Nanobody variants against a gammaproteobacterial sulfurtransferase

The target was a sulfurtransferase from Gammaproteobacteria, or possibly one domain of it.

Target sequence: MLTADPLRRDSEGYLFDPEQWSETVAEAMAREADLTLSDDHWNVLRFMRRHLASEGVAPDVRHVVDFLVAQGELDKKRAKEHLFKLFPYGYMQQACKIAGFQRPRAWSTG

Starting nanobody: QVQLVESGGGLVQAEGSLRLSCLVSGDISDNADMGWYRQAPGKQREFVARIFFRGSTKYADSVRGRFTISKDNSKKTLYLQMGSLQPEDTAVYYCRLEDIRPYWGQGTQVTVSS

Structure prediction before any mutation:
Amino acid sequence: MLTADPLRRDSEGYLFDPEQWSETVAEAMAREADLTLSDDHWNVLRFMRRHLASEGVAPDVRHVVDFLVAQGELDKKRAKEHLFKLFPYGYMQQACKIAGFQRPRAWSTG
Amino acid sequence: QVQLVESGGGLVQAEGSLRLSCLVSGDISDNADMGWYRQAPGKQREFVARIFFRGSTKYADSVRGRFTISKDNSKKTLYLQMGSLQPEDTAVYYCRLEDIRPYWGQGTQVTVSS
Repeated sequence: MLTADPLRRDSEGYLFDPEQWSETVAEAMAREADLTLSDDHWNVLRFMRRHLASEGVAPDVRHVVDFLVAQGELDKKRAKEHLFKLFPYGYMQQACKIAGFQRPRAWSTG
Repeated sequence: QVQLVESGGGLVQAEGSLRLSCLVSGDISDNADMGWYRQAPGKQREFVARIFFRGSTKYADSVRGRFTISKDNSKKTLYLQMGSLQPEDTAVYYCRLEDIRPYWGQGTQVTVSS
């Protein structure tokens, strides 16, 4: 039975419903990893959400790196370093969770 | 359809000031990031300044302390206040908006005479 917590998450911490995501949810999820979301974090997270909305699928790490390079401040090497500094526990385990994506590679039942 | 229209460019003496404007029209999110880029004759387009939707800013080293990026969401207008202008600031200045995809204006010429 769920408590008064409005957020439903699977056993690994991913949202069941990406449509329940909000910036407040993202901040709460980040705090669980002792992470305070800076403008640089939001630059990435907002791109990830825009990509999901426009393409219908979550971006992979290559999409995020290309986005950072396209913004004109970083080359590819520095964009990768930047992303690692923002999400040191990994794109899948940290960034995708905070962005409110469902667990990747869900088990097949059929 | 998203359109970006730059204005405010012109000829100015060294050490002078100019303010560029970029009027945004069309169906965009209120929380898009925006920025200014420039292209000098014979050079590649380079980053000048960015303002994030939450209000923080970044600047290229060459303009830090001299230029200020700002926006007015009610007017859908991005600004670049340029002070202490030097001849090497001569370029076409472009407004860029980062929404679902990047959008560019057609540019406005800034010429700084020595």

Every structure and effect described here came from computational prediction, and none was confirmed by experiment.

1. Our calculations indicated that the binder changes K58→R + R101→N favored complex formation relative to the starting design. In CDR2, R58 kept the lysine's salt bridges to target D40 and E73 and also lay against E73, as a broad, flat guanidinium group can. Position 101 in CDR3 made no lasting contact with either side chain. Position 58 was thus the likelier source of the gain, although the changes were not separated. This variant became the reference, the best design so far and the base for further changes.

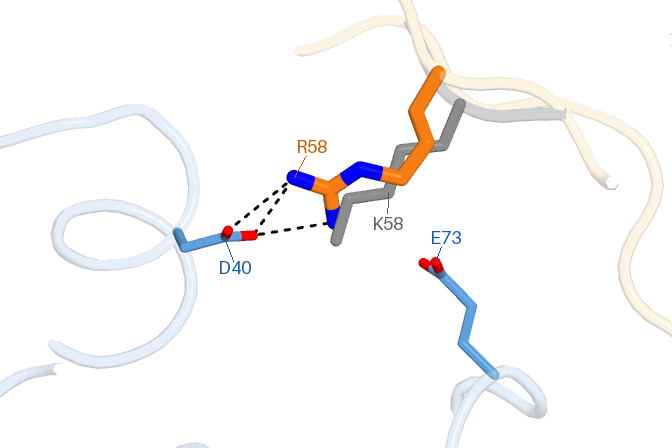
K58→R beside target D40 and E73, with the old side chain in gray, the new one in orange and target residues in blue. Each close-up shows one of several predicted models, with close polar atoms joined by dashes; some don't hold up in repeat predictions, and the text doesn't count them.

2. For S56→N + I100→F, the direction of predicted binding was downward. S56 in CDR2 had hydrogen-bonded to target D39, and I100 in CDR3 had rested on target F47, H51 and S54. The variant could not be placed reliably on the target, so neither larger side chain could be singled out, and the reference stood.

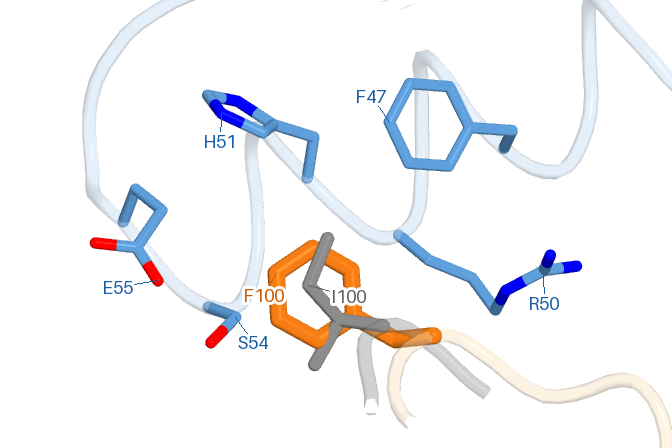
I100→F near target F47, H51 and S54.

3. R50→E + R54→Y + R58→L yielded a binder predicted to grip the target far less firmly than the reference. These CDR2 arginines had all formed salt bridges: binder R50 with target E73, R54 with target E27, and R58 with target D40 and E73. No dependable binding mode emerged. Removing positive charge and adding a carboxylate probably made the loop a poor match for this acidic surface.

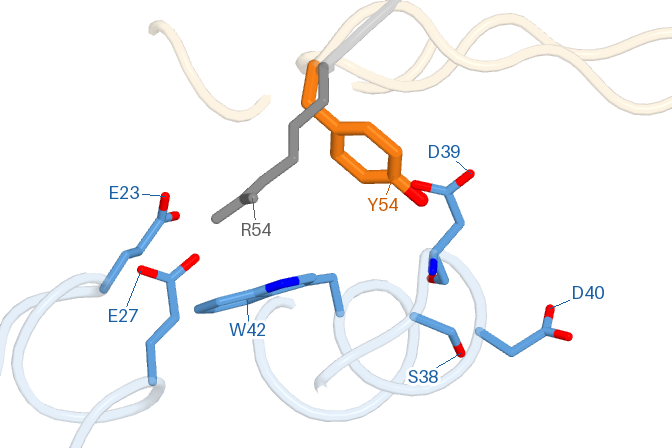
R54→Y, overlaid on the reference pose, near target E23, E27 and W42.

4. The calculations indicated that R50→H + F52→T strongly disfavored complex formation. Besides its salt bridge, binder R50 had lain against target Q71 and hydrogen-bonded to its backbone, while F52 in CDR2 had covered target D39. The shorter replacements may have failed to reach these partners, but the modelled complex was too uncertain to show it.

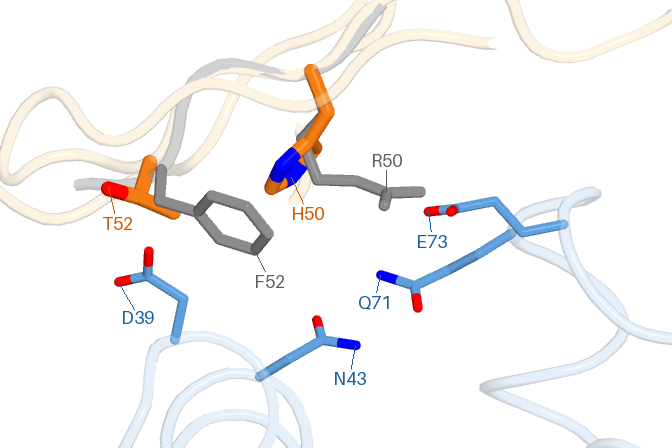
R50→H + F52→T, overlaid on the reference pose, with target D39, N43, Q71 and E73.

5. With F52→Y, predicted binding moved downward. The tyrosine still sat against target D39 and also touched target N43, so the contacts did not explain the loss. One possibility was that the added hydroxyl gave up water without finding a hydrogen-bond partner.

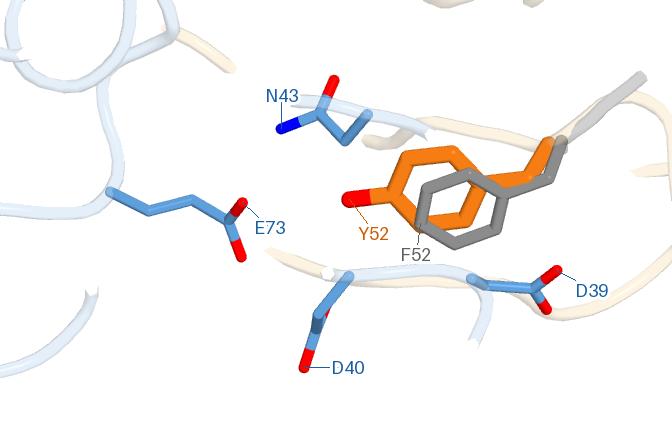
F52→Y among target D39, D40, N43 and E73.

6. R58→Y gave a binder expected to hold the target much less firmly than the reference. The arginine had paired with target D40 and E73, whereas the tyrosine variant had no well-defined placement. This single change suggested that the site needed positive charge, for which a large, neutral ring was no substitute.

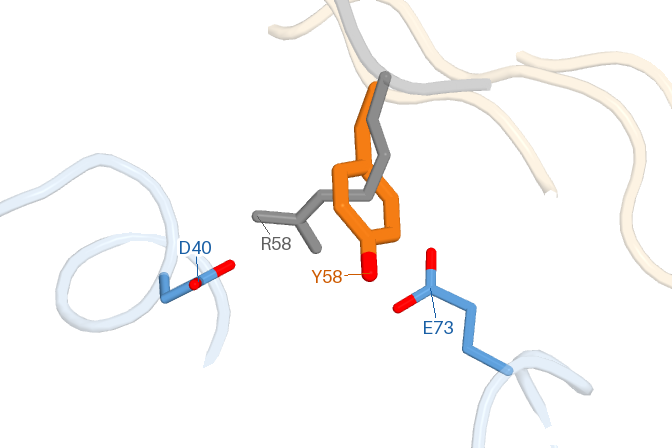
R58→Y next to target D40 and E73.

7. Our calculations indicated that R50→H alone heavily disfavored complex formation, and they left the binder's position unresolved. This CDR2 change was therefore enough to cause a large loss without F52→T. Shorter and mostly uncharged, histidine probably could not span the distance to the backbone of target Q71 while also pairing with target E73.

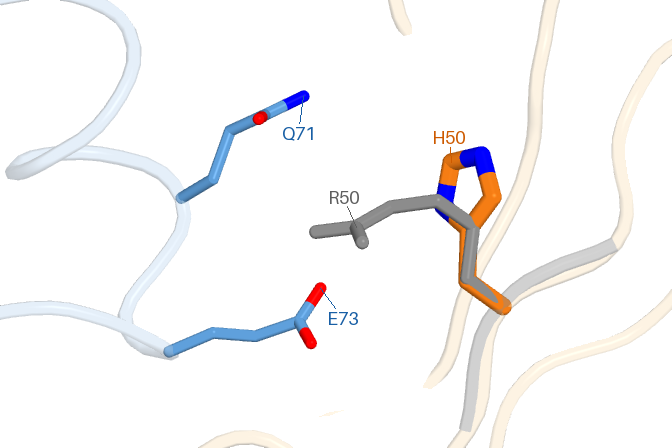
R50→H, superimposed on the reference pose, with target Q71 and E73.

8. For R50→F + R54→W + R58→G, the predicted direction of binding was sharply downward. The arginines facing target E27, D40 and E73 were again removed, and no trustworthy complex resulted. R54 had also leaned on target W42, but offering an aromatic partner there did not rescue the combination, consistent with a need for charge in CDR2.

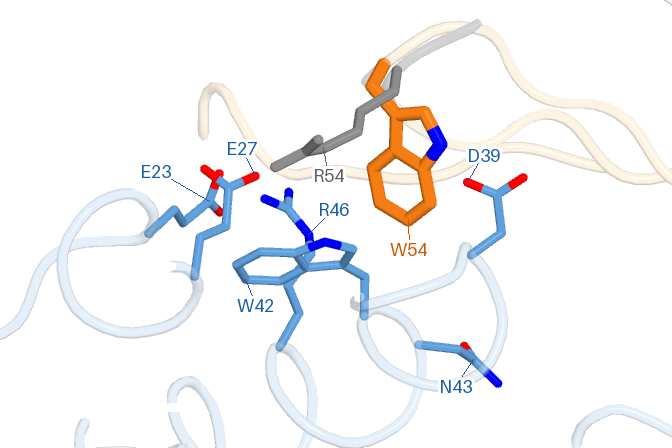
R54→W, superimposed on the reference pose, near target E23, E27 and W42.

9. F53→L + E98→S + D99→Y produced a binder modelled to grip less firmly than the reference. F53 in CDR2 had spread across target E23, W42 and R46, of which leucine retained only R46. In CDR3, glancing contacts became closer ones: S98 met target Q71, and Y99 lay against target R50 with a backbone hydrogen bond. Elsewhere, binder R50 rearranged its hydrogen bonds and I100 left target S54. The smaller surface at position 53 may have outweighed the new contacts, though no change was isolated.

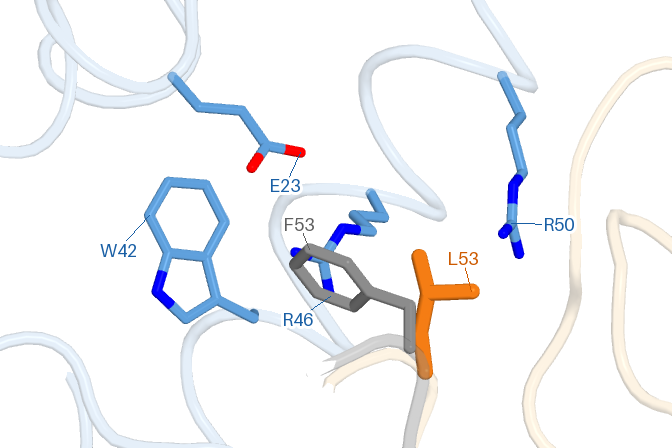
F53→L with target E23, W42, R46 and R50.

10. The calculations showed R96→N strongly disfavoring complex formation. R96 in CDR3 had only grazed target A70 and Q71 in the reference, yet the variant could not be positioned with confidence. Such light contact did not explain so large a loss. The arginine's hydrogen bond to the backbone of target A70 in the starting design hinted that its reach mattered.

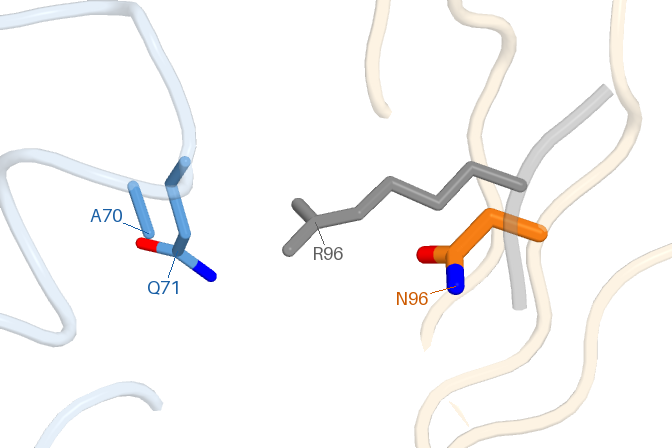
R96→N beside target A70 and Q71.

11. With N31→Q + D99→P, predicted binding fell steeply. N31 in CDR1 had made a backbone hydrogen bond to target R46, and D99 had brushed target R50. Proline might have distorted CDR3, but without a reliable structure its effect could not be told from that of the longer glutamine.

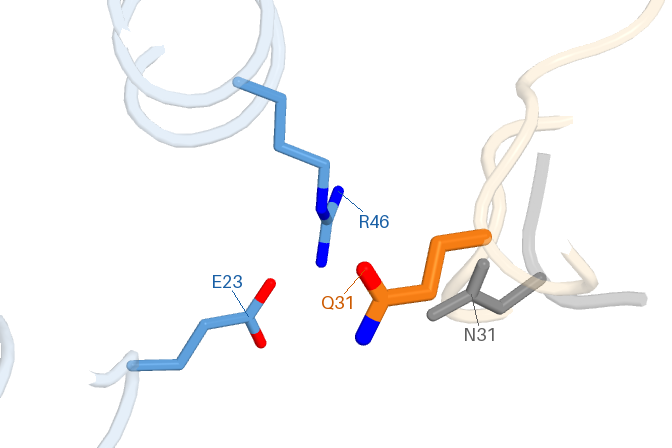
N31→Q near target E23 and R46.

12. S56→M + R58→N + D99→E yielded a binder predicted to grip far less firmly than the reference, with no settled binding mode. It lacked the hydroxyl that had bonded to target D39 and the charge that had paired with target D40 and E73, while position 99 stayed acidic. A cost from neutralizing position 58 would fit variant 6, although the other changes may have contributed.

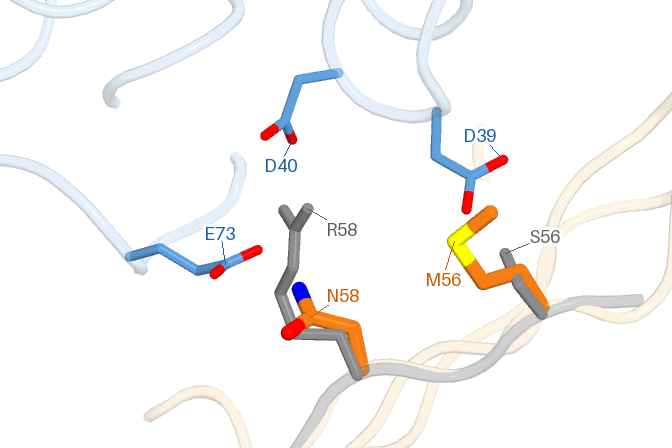
S56→M + R58→N, overlaid on the reference pose, with target D39, D40 and E73.

13. Our calculations indicated that F53→W + I100→F + N101→R favored complex formation. W53 kept the contacts with target E23, W42 and R46, and its larger ring plausibly covered them better. F100 touched target A53 in place of the isoleucine's partners, target F47, H51 and S54, and the restored R101 made no persistent contact. I100→F had also appeared in the unfavorable variant 2, and no single change could be credited here. All three were carried into the new reference.

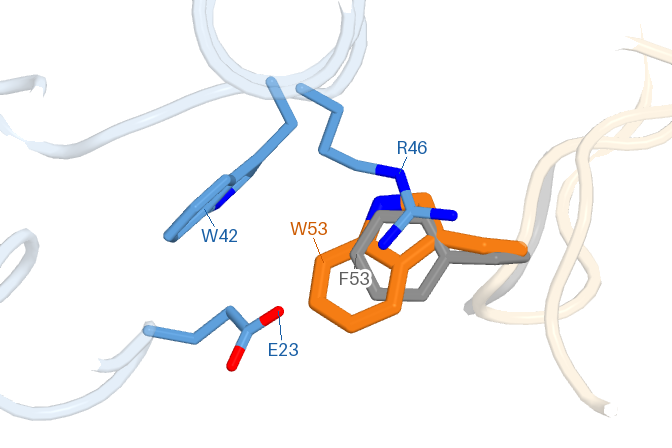
F53→W against target E23, W42 and R46.

14. For W53→Y, the direction of computed binding was downward. Tyrosine stayed on target R46 but lost target E23 and W42. New contacts from binder F52 to target N43 and from binder R54 to target E23 did not compensate. This isolated change supported the inference that the patch suited a broad indole ring.

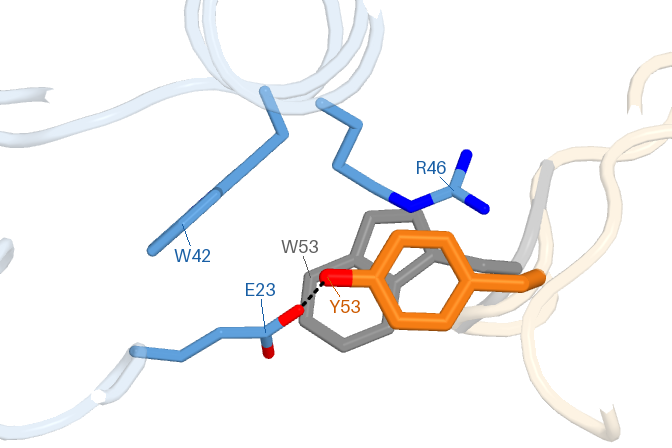
W53→Y with target E23, W42 and R46.

15. D33→G gave a binder expected to hold on much less firmly than the reference. D33 in CDR1 had only skimmed target N43 and R46, and glycine made no stable contact, while binder F52 and R58 gained some packing. The contacts did not account for the size of the drop. The aspartate may have attracted target R46 from a distance, or glycine may have loosened the loop.

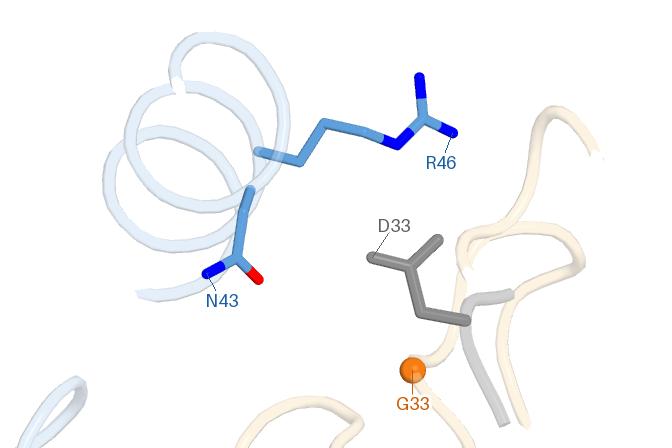
D33→G near target N43 and R46.

16. By our calculations, N31→A + R58→K strongly disfavored complex formation and left the binding geometry uncertain. N31 had made its backbone hydrogen bond to target R46, and R58 its salt bridges to target D40 and E73. Lysine had formed those same bridges in the starting design, so lost charge was not the explanation. A preference for arginine would agree with variant 1, but the alanine's share remained unknown.

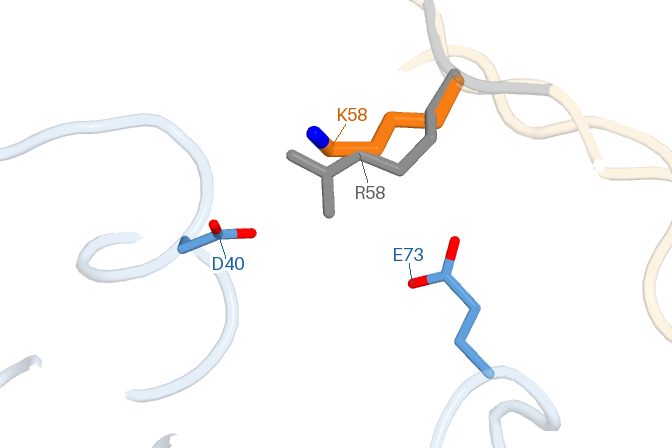
R58→K, superimposed on the reference pose, beside target D40 and E73.

17. With N31→W + A32→Y + W53→Y, predicted binding went sharply downward. W31 lay against target W21 and R46 and made backbone hydrogen bonds to target R46 and R50, while position 32 remained at the fringe of target R46. Y53 hydrogen-bonded to target E23 but again lost target W42. W53→Y had been unfavorable alone, and the bulkier CDR1 may have added strain despite its new contacts.

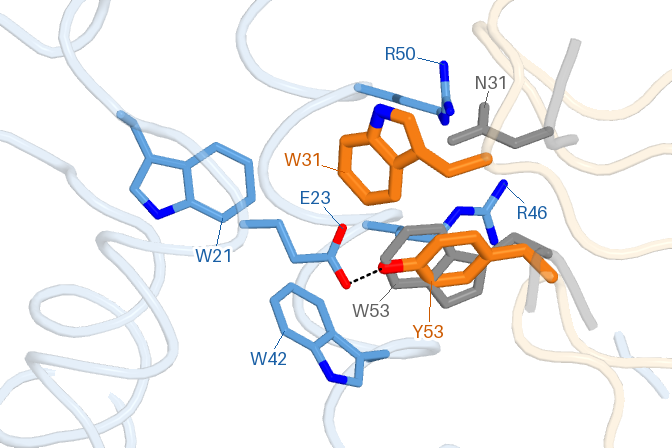
N31→W + W53→Y among target W21, E23, W42, R46 and R50.

18. N31→L yielded a binder predicted to grip the target more firmly than the reference. Leucine gave up the backbone hydrogen bond to target R46 and made no lasting contact itself. Instead, binder D33 settled against target R46 and formed a salt bridge with target R50. Binder E98 and D99 released target R50, and E98 hydrogen-bonded to target Q71. The benefit therefore seemed indirect, perhaps a reseating of CDR1 and CDR3, and the change was kept.

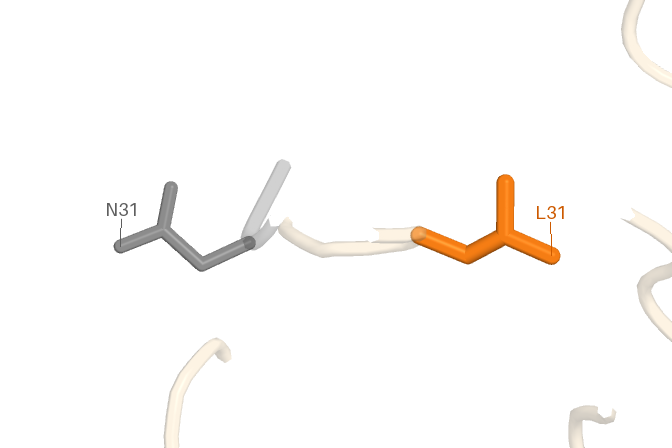
N31→L, with the earlier binder laid onto the new pose and no target residue near enough to be drawn.

19. Our calculations indicated that F52→W + W53→G + R58→K heavily disfavored complex formation. The changes enlarged the ring beside target D39, removed the ring covering target E23, W42 and R46, and shortened the cation facing target D40 and E73. Losing W53 was a plausible cause, but no reliable structure was available to apportion the effect, and the reference stood.

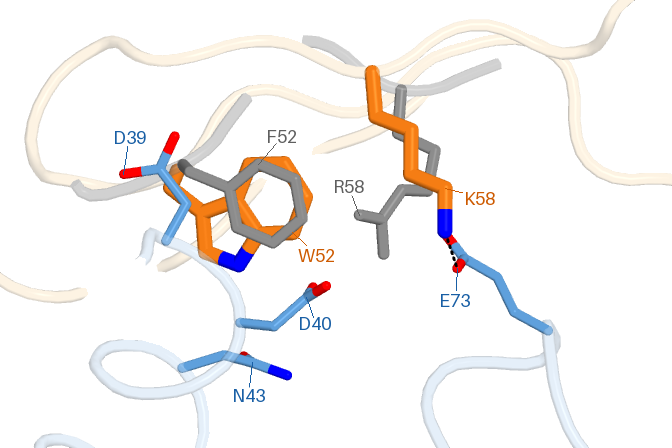
F52→W + R58→K near target D39, D40, N43 and E73.

The best design overall was variant 18, which differed from the start by N31→L + F53→W + K58→R + I100→F. Its predicted binding was far better than that of the start, and its interface was modelled with moderate confidence.

Final sequence: QVQLVESGGGLVQAEGSLRLSCLVSGDISDLADMGWYRQAPGKQREFVARIFWRGSTRYADSVRGRFTISKDNSKKTLYLQMGSLQPEDTAVYYCRLEDFRPYWGQGTQVTVSS

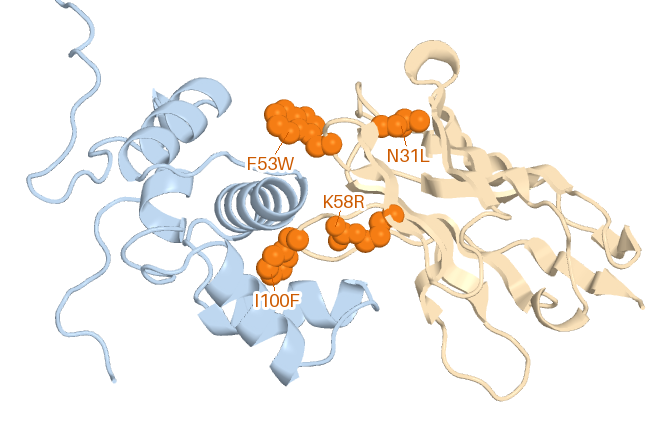
The whole final complex, with the target in pale blue, the binder in pale orange and the side chains that differ from the start as orange spheres.

The predictions favored a positively charged CDR2 facing the target's acidic residues: binder R50 at target Q71 and E73, R58 at target D40 and E73, and R54 at target E27, although R54 was never changed alone. Beside these, they favored tryptophan at binder position 53 across target E23, W42 and R46, and phenylalanine over tyrosine at 52, with S56 retained as a hydrogen-bond partner for target D39. Outside CDR2, they favored an acidic D33 facing target R46 and R50, leucine at 31 and the long R96 reaching the backbone of target A70. Binder E98 and F100 and framework Y37 and F47 completed the interface, but their separate contributions were untested. The changes to avoid, on these predictions, were neutral replacements for binder R50, R58 or R96, a smaller side chain at 53, and glycine at 33.